Substitutions in a helical minibinder against a Bacteroidota oxidoreductase

The site on this NAD(P)H-dependent oxidoreductase from Bacteroidota is chemically mixed. Nonpolar side chains on its helices lie among lysines, glutamates and exposed backbone groups, so a binder has to cover an oily surface while accommodating the polar atoms around it. All structures and effects on binding described here come from computational prediction, not from experiment.

Target sequence: MRKILAISGSTRHPSSNSNILQYISGLLPAGYIVDFFEDLDNLPHFNPDLDNAELPVAVADFRAKIATADGILICTPEYVFSLPGSLKNALEWCVSTTLLSHKNTGLVTASASGEKGHEQLLLIMKTLEARFTSETQLLIQGVRGKINPEGILTDASTAQQLKAFAMAFQELVESNG

Starting binder, 71 residues: MSDEEKEREKKRYKNRFKRLLEEADENGEDDSFVEFLFELMAAQIRARYGDKPFYDRVIEELEEELEEYLR

This is the structural model for those sequences.
């Protein structure tokens, strides 16, 4: 049984990013359990003075979900040429830990453009030593034109890219034994 | 850790950081983002090893690399 933590960087409900995470989840084989983390906006602003015995409960819960996950999927839009503030905030709460070090990750940026946000996400995750490959990262541009109003992926090329991504992510998770 | 292992570890961190700086430069990242990457790496080192003098020196040398890059 493999536990996957799926994190949407979008503050919208529903969002193209959450729909993409659902699509990826459906491509993973039986024996994978995907926990969709929907409370990113409920994390308090990072405050290093609280990173001690007074750690906020929401942060402790988030860290526990990361700690027990066999892999993490992130699908995020680009906001203002970078990560959404809520996603960056969540990552900042993890920097004082080794929870992301060598953690299997799949990194998707899905946005109108997203190139700068994707580049920054990759650099941040590389600095944290998260485990991913060139095949477990994906930039999806023009995402609104690829998902219909009902949240269904309609672009064949993007579907093929997500299938290849999901297979590579599965292989990455399973290579840890 | 032997003195030889410590020197290899320090060189590994410095080379990692140099590669991150090179990629950030190629991507056109501004100075504030590069400073953020340094803070992330320093925080990770402290999380992994604690307040050991050797790793304080490693972080200091990474900061020297950052300062040269920002010139």
């Amino acid at each position: 049984m493999r536990k996957i933590l799926a994190i949407s960087g979008s503050t919208r409900h529903p969002s193209s990013n959450s729909n993409i995470l659902q699509y990826i989840s459906g491509l993973l084989p039986a024996g994978y359990i995907v926990d969709f983390f929907e409370d990113l906006d409920n994390l308090p602003h990072f405050n290093p003075d609280l990173d001690n015995a007074e750690l906020p409960v929401a942060v402790a819960d988030f860290r526990a979900k990361i700690a027990t996950a066999d892999g993490i999927l992130i699908c995020t839009p680009e906001y203002v040429f970078s990560l959404p503030g809520s996603l960056k905030n969540a990552l900042e709460w993890c920097v004082s830990t080794t929870l992301l070090s060598h953690k299997n990750t799949g990194l998707v940026t899905a946005s109108a453009s997203g190139e700068k946000g994707h580049e920054q996400l990759l650099l941040i995750m590389k600095t944290l030593e998260a485990r991913f490959t060139s095949e477990t990262q994906l930039l999806i541009q023009g995402v609104r034109g690829k998902i219909n109003p009902e949240g269904i992926l309609t672009d064949a090329s993007t579907a093929q890219q997500l299938k290849a991504f999901a297979m590579a992510f599965q292989e990455l998770v399973e290579s840890n034994g | 850790m032997s003195d030889e292992e410590k020197e290899r570890e320090k060189k590994r961190y410095k080379n990692r950081f140099k590669r991150l700086l090179e990629e950030a430069d190629e991507n056109g990242e501004d100075d504030s983002f590069v400073e953020f990457l340094f803070e992330l790496m320093a925080a990770q080192i402290r999380a992994r090893y604690g307040d050991k003098p050797f790793y304080d020196r490693v972080i200091e040398e990474l900061e020297e690399e950052l300062e040269e890059y920002l010139r």

The binder presents two helices joined by a loop. Its second helix lays Phe33, Phe36, Leu37 and Leu40 over a patch that includes the target's Val95, Leu123 and Ile124, while its first helix runs past target residues Glu119, Lys126 and Glu129. Each mutant is built from and compared with the reference, the best design so far, which is initially the starting binder.

The Q44L mutant ranks far worse than the reference. Binder Gln44, in the second helix, hydrogen-bonds to the backbone of target Val95 and Thr97 and rests against Leu128. Leucine cannot make those bonds, which may be why the mutant has no reliable modelled placement on the target.

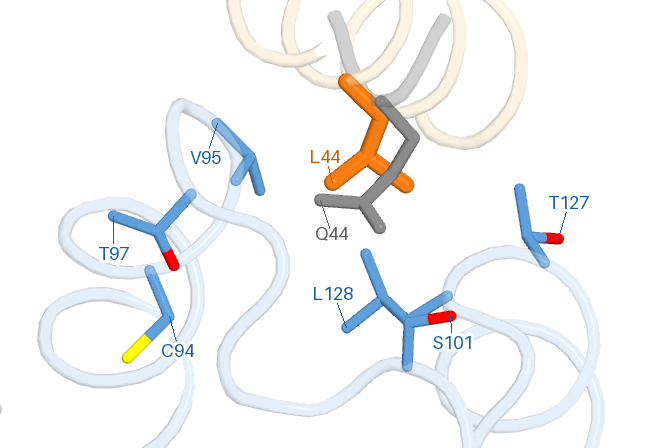
Q44L overlaid on the reference pose near target Val95, Thr97 and Leu128, with the old side chain gray, the new one orange and target residues blue. Dashes in these pictures mark polar contacts in a single prediction; the discussion ignores those that don't recur across predictions.

E29R+L37F is expected to be a much weaker binder. The binder's loop residue Glu29 forms a salt bridge with target Lys116 and a hydrogen bond with Gln120, though it sits near the like-charged Glu119. Binder Leu37 packs against target Leu123 and Ile124. The mutant's position is uncertain, and either charge reversal or added bulk could be responsible.

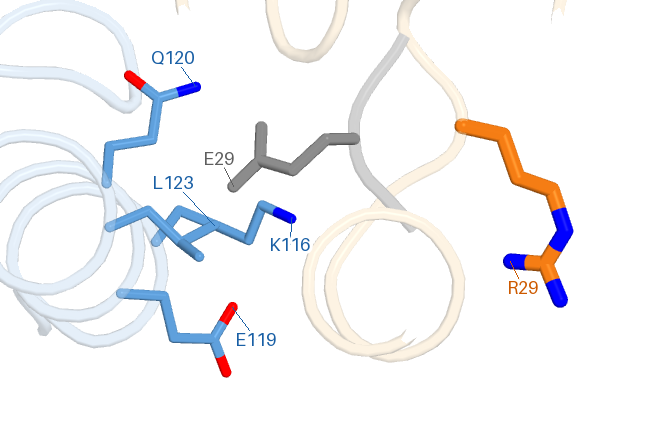
E29R superimposed on the reference pose beside target Lys116, Glu119 and Gln120.

With F36K, the design ranks far worse and does not dock convincingly. The ring of binder Phe36 lies against target Lys88, Glu92 and Ile124. Lysine could in principle pair with Glu92, but it gives up a broad nonpolar face and brings positive charge toward Lys88, both plausible costs.

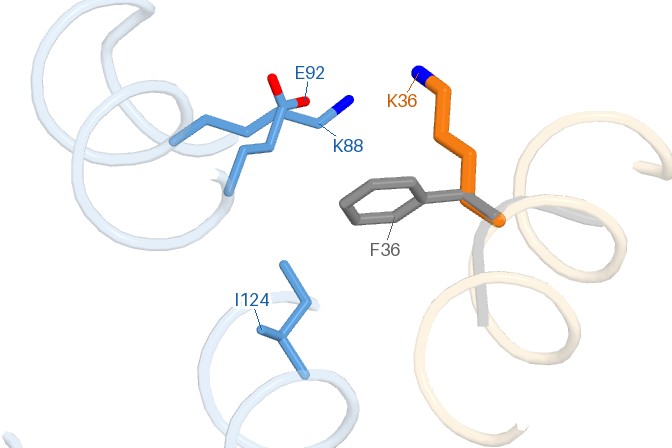
F36K placed on the reference pose among target Lys88, Glu92 and Ile124.

E23Q+A43I also ranks far worse. Glu23, in the binder's first helix, touches target Leu123 and forms a salt bridge with Lys126, while Ala43, in the second, meets target Val95. Glutamine removes the charge and isoleucine adds a branched side chain. Without a dependable model of the complex or single mutants, their effects cannot be separated.

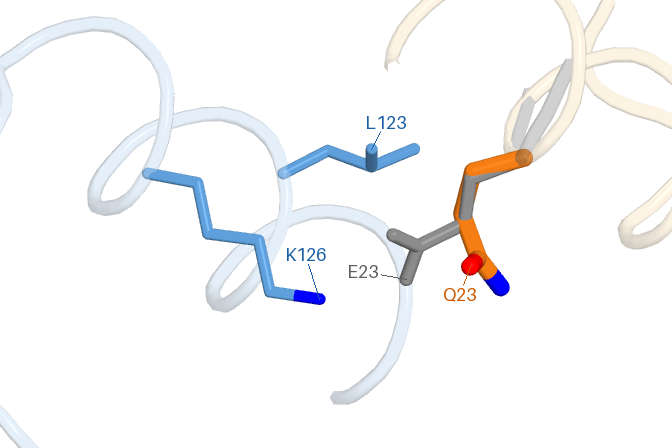
E23Q overlaid on the reference pose next to target Leu123 and Lys126.

For A24K+G28S, much weaker binding is expected, and the binding geometry is unresolved. Binder Ala24 only grazes target Leu123, as Gly28 does target Lys116, so lost contacts explain little. The end of the first helix and the loop may need small residues or glycine's backbone freedom.

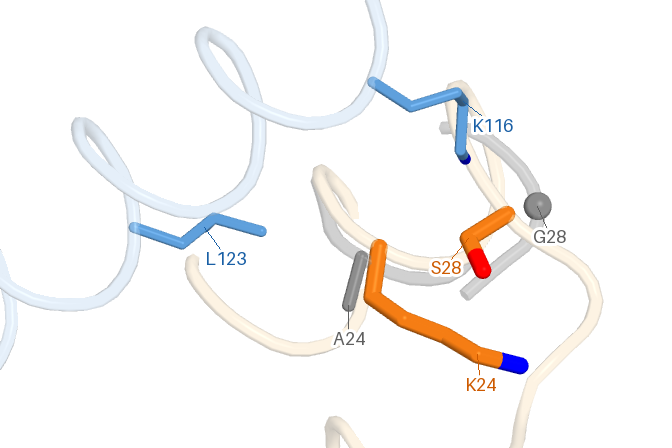
A24K+G28S superimposed on the reference pose near target Lys116 and Leu123.

N27K+L37I ranks far worse. Like Asn27 at the end of the binder's first helix, Lys27 hydrogen-bonds through the backbone to target Lys116 and packs against Glu119. Binder Ile37 keeps target Leu123 and Ile124 and adds Thr127, and binder Leu20 newly reaches target Lys126. These contacts do not account for the decline.

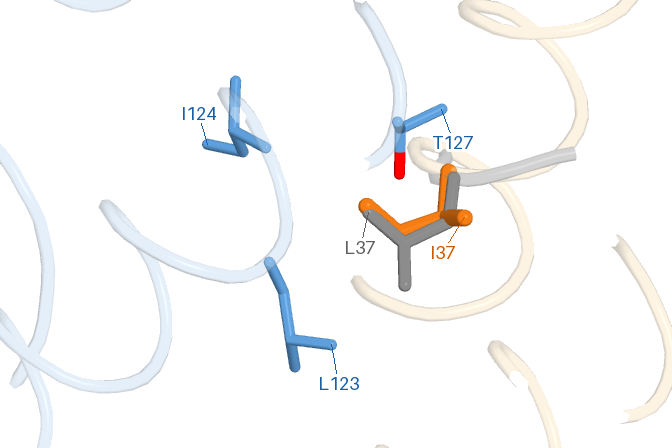
L37I with target Leu123, Ile124 and Thr127.

F36Y+A43R ranks better and becomes the reference. Binder Tyr36 preserves the ring's packing and adds a hydrogen bond to target Glu92. Binder Arg43 keeps alanine's contact with target Val95, extends to Phe46 and hydrogen-bonds to the Glu92 backbone. Both plausibly help by combining packing with a hydrogen-bond donor, but neither is tested alone. Meanwhile, binder Gln44 trades its bonds to the target's Val95 and Thr97 backbone for one to the Leu128 backbone, and binder Ala47 loses contact with Thr97.

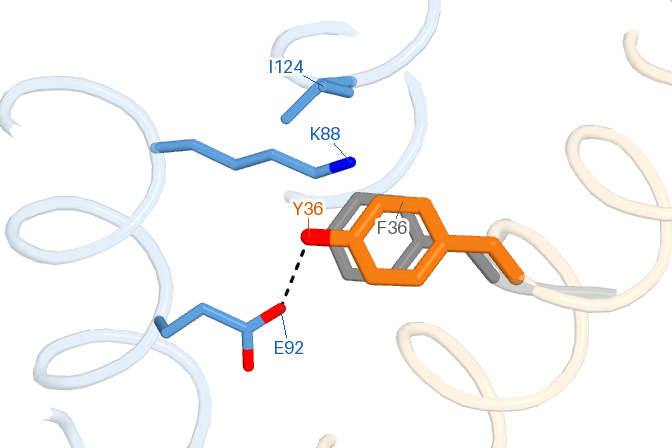
F36Y with target Lys88, Glu92 and Ile124.

R16L+N27T is expected to be a far weaker binder than this new reference. Arg16, in the binder's first helix, hydrogen-bonds to the backbone of target Lys126 and Thr127 and forms a salt bridge with Glu129. Leucine can do neither. The complex is not reliably placed, however, and the loss of binder Asn27 beside target Lys116 and Glu119 may contribute.

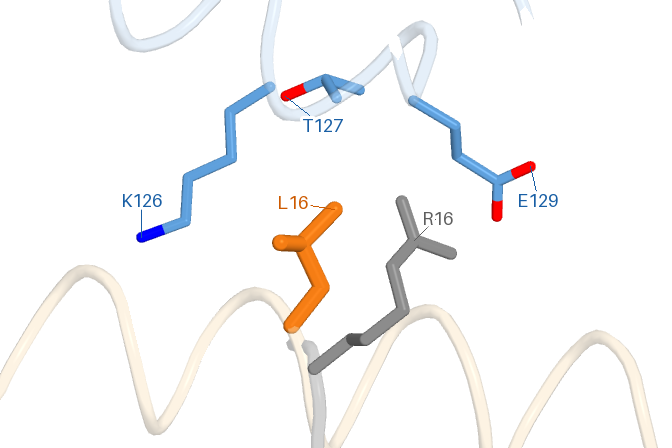
R16L near target Lys126, Thr127 and Glu129.

R48K ranks about the same, and the reference is retained. In the binder's second helix, Lys48 reproduces arginine's hydrogen bond to target Ser101 and salt bridge with Glu129. It adds packing against target Thr98, while binder Arg16 loses its bond to the target's Lys126 backbone. Either long, positive side chain appears adequate here.

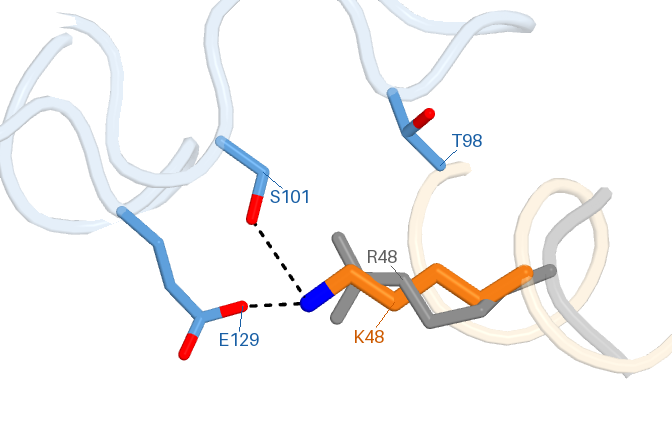
R48K with target Thr98, Ser101 and Glu129.

On its own, N27T ranks worse. Binder Thr27 keeps the backbone hydrogen bond to target Lys116 and the packing against Glu119, so local contacts offer no explanation. Elsewhere, binder Glu29 and Arg48 gain contact with target Leu123 and Thr98, respectively, but binder Arg43 loses its bond to the target's Glu92 backbone.

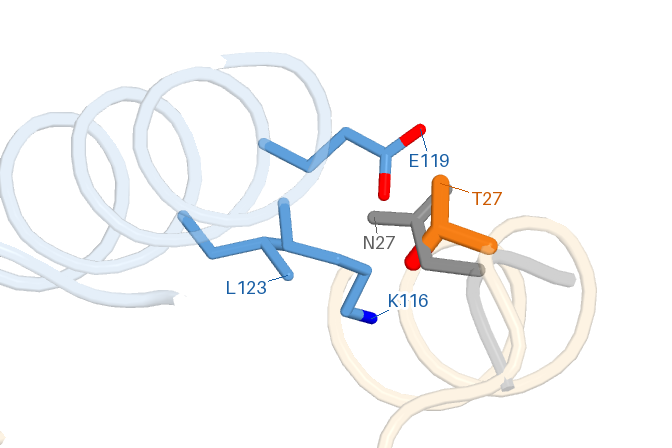
N27T with target Lys116, Glu119 and Leu123.

The L20Q mutant is expected to bind much more weakly, and no trustworthy complex emerges. Leu20, in the binder's first helix, packs against target Thr127. A polar amide may suit this contact poorly, or may disturb packing between the binder's own helices.

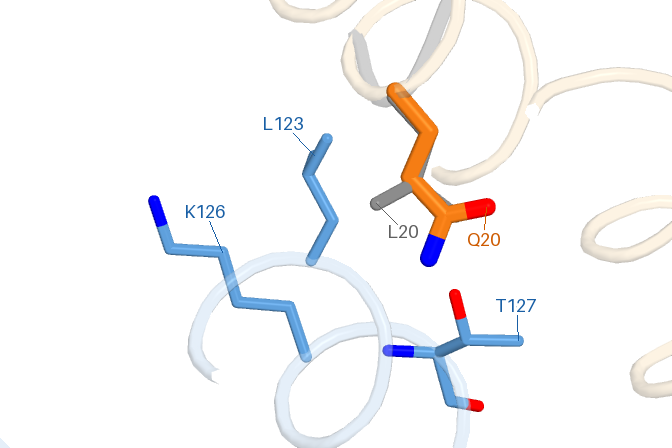
L20Q overlaid on the reference pose near target Leu123, Lys126 and Thr127.

R16L+E29Q ranks far worse, with an uncertain pose. It again removes the arginine that engages the target's backbone and Glu129. In this reference, binder Glu29 contacts target Gln120 and lies near Glu119 but lacks the Lys116 salt bridge, so glutamine would seem a mild change. Suspicion falls on R16L, although it is never isolated.

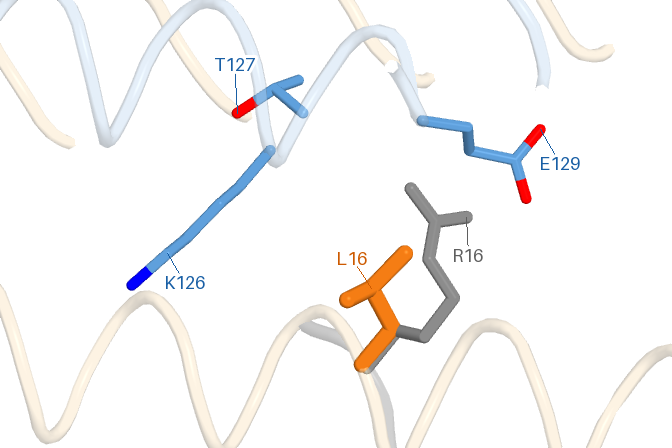
R16L superimposed on the reference pose beside target Lys126, Thr127 and Glu129.

E23R yields a design expected to be a far weaker binder, with no settled position on the target. Binder Glu23 packs against target Leu123 and Lys126 and pairs with the lysine's charge. Arginine would turn that attraction into repulsion. Together with the earlier E23Q-containing mutant, this suggests that negative charge matters here.

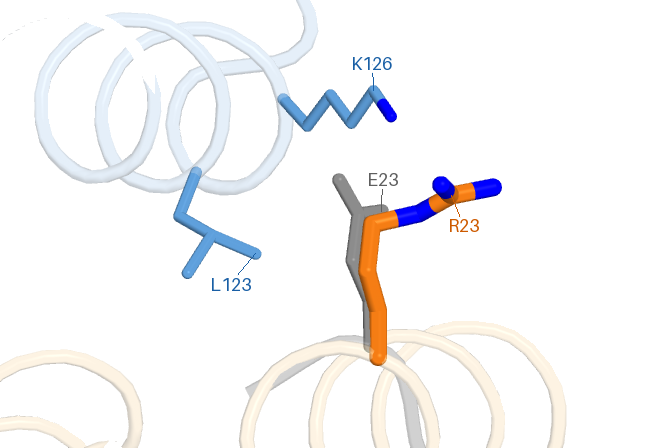
E23R placed on the reference pose next to target Leu123 and Lys126.

L40Y ranks far worse and cannot be docked with confidence. Binder Leu40 sits against target Val95 and Ile124 in the middle of the nonpolar patch. Tyrosine is probably too large for this space, and its hydroxyl may be buried without a partner.

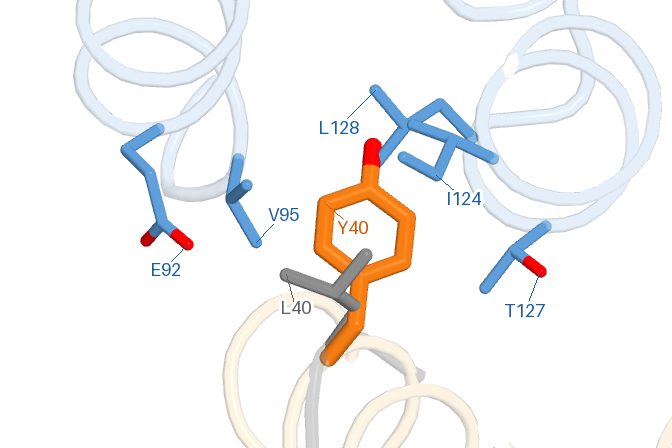
L40Y overlaid on the reference pose among target Val95, Ile124 and Leu128.

Q44L, now made on the F36Y+A43R background, ranks better and becomes the reference. Binder Leu44 gives up the hydrogen bond to the target's Leu128 backbone but packs against Thr98, Leu128 and Glu129. The same substitution ranks far worse in the starting binder, where glutamine bonds to target Val95 and Thr97. Those bonds are already absent here, and binder Tyr36 and Arg43 provide other anchors, so the broader packing probably comes at less cost.

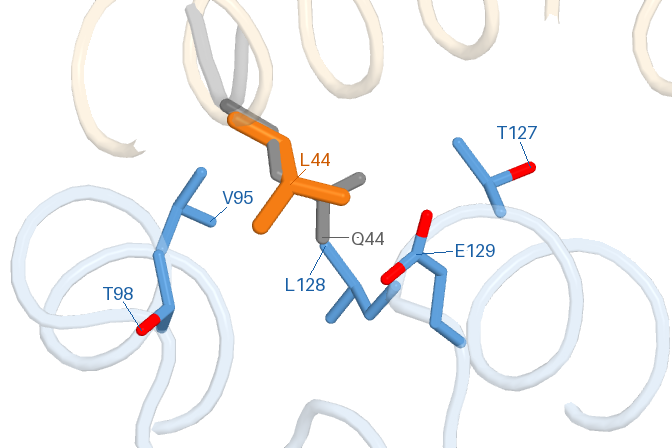
Q44L with target Thr98, Leu128 and Glu129.

Repeated on this background, N27T ranks far worse and is not kept. Binder Thr27 again has the same contacts with target Lys116 and Glu119 as asparagine. Since lysine also preserves them in a poorly ranked mutant, asparagine may be supporting the turn from helix to loop, though this is only an inference.

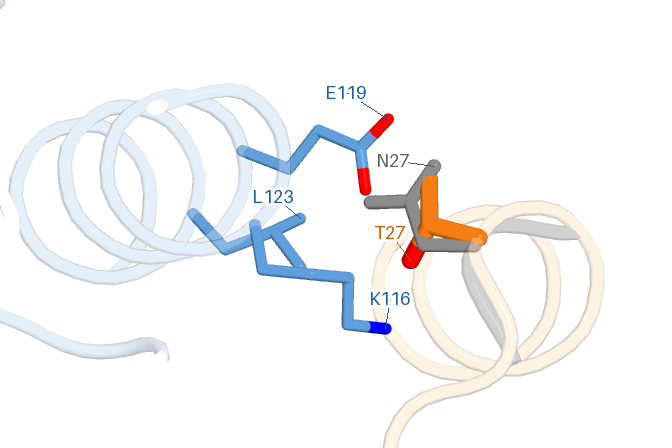
N27T beside target Lys116, Glu119 and Leu123.

The best design overall is F36Y+A43R+Q44L. It ranks far better than the starting binder, and its interface is predicted with confidence.

Final binder: MSDEEKEREKKRYKNRFKRLLEEADENGEDDSFVEYLFELMARLIRARYGDKPFYDRVIEELEEELEEYLR

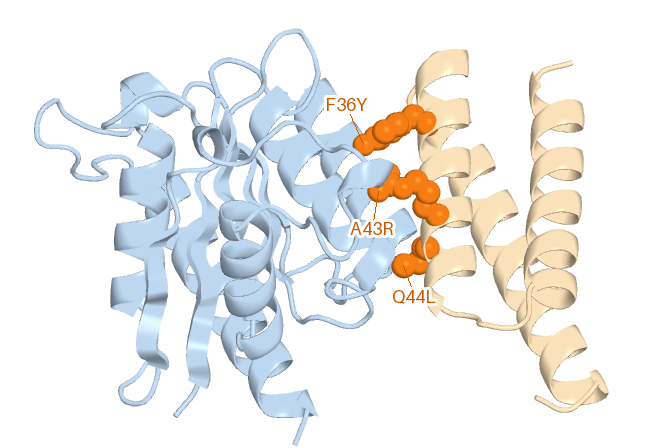
The final complex, with the target pale blue, the binder pale orange and the side chains that differ from the start as orange spheres.

For this target, the predictions favor a nonpolar center, with binder Phe33, Leu37 and Leu40 covering target Leu123 and Ile124, and binder Leu20 against target Thr127. Beside target Glu92, they favor an aromatic hydrogen-bond donor at binder position 36 together with arginine at 43. With that pair in place, leucine at 44 is preferred against target Leu128. Around the rim, the favored binder residues are Glu23 opposite target Lys126, Asn27 before the loop, and Arg16 plus arginine or lysine at 48 facing target Glu129.

The predictions argue against positive charge at binder positions 23 and 36, a polar amide at 20, tyrosine's bulk at 40, threonine at 27, and leucine at 44 while glutamine there still holds the target's Val95 and Thr97 backbone. Changes at 16, 24, 28, 29 and 37 also warrant caution, although that evidence comes only from double mutants.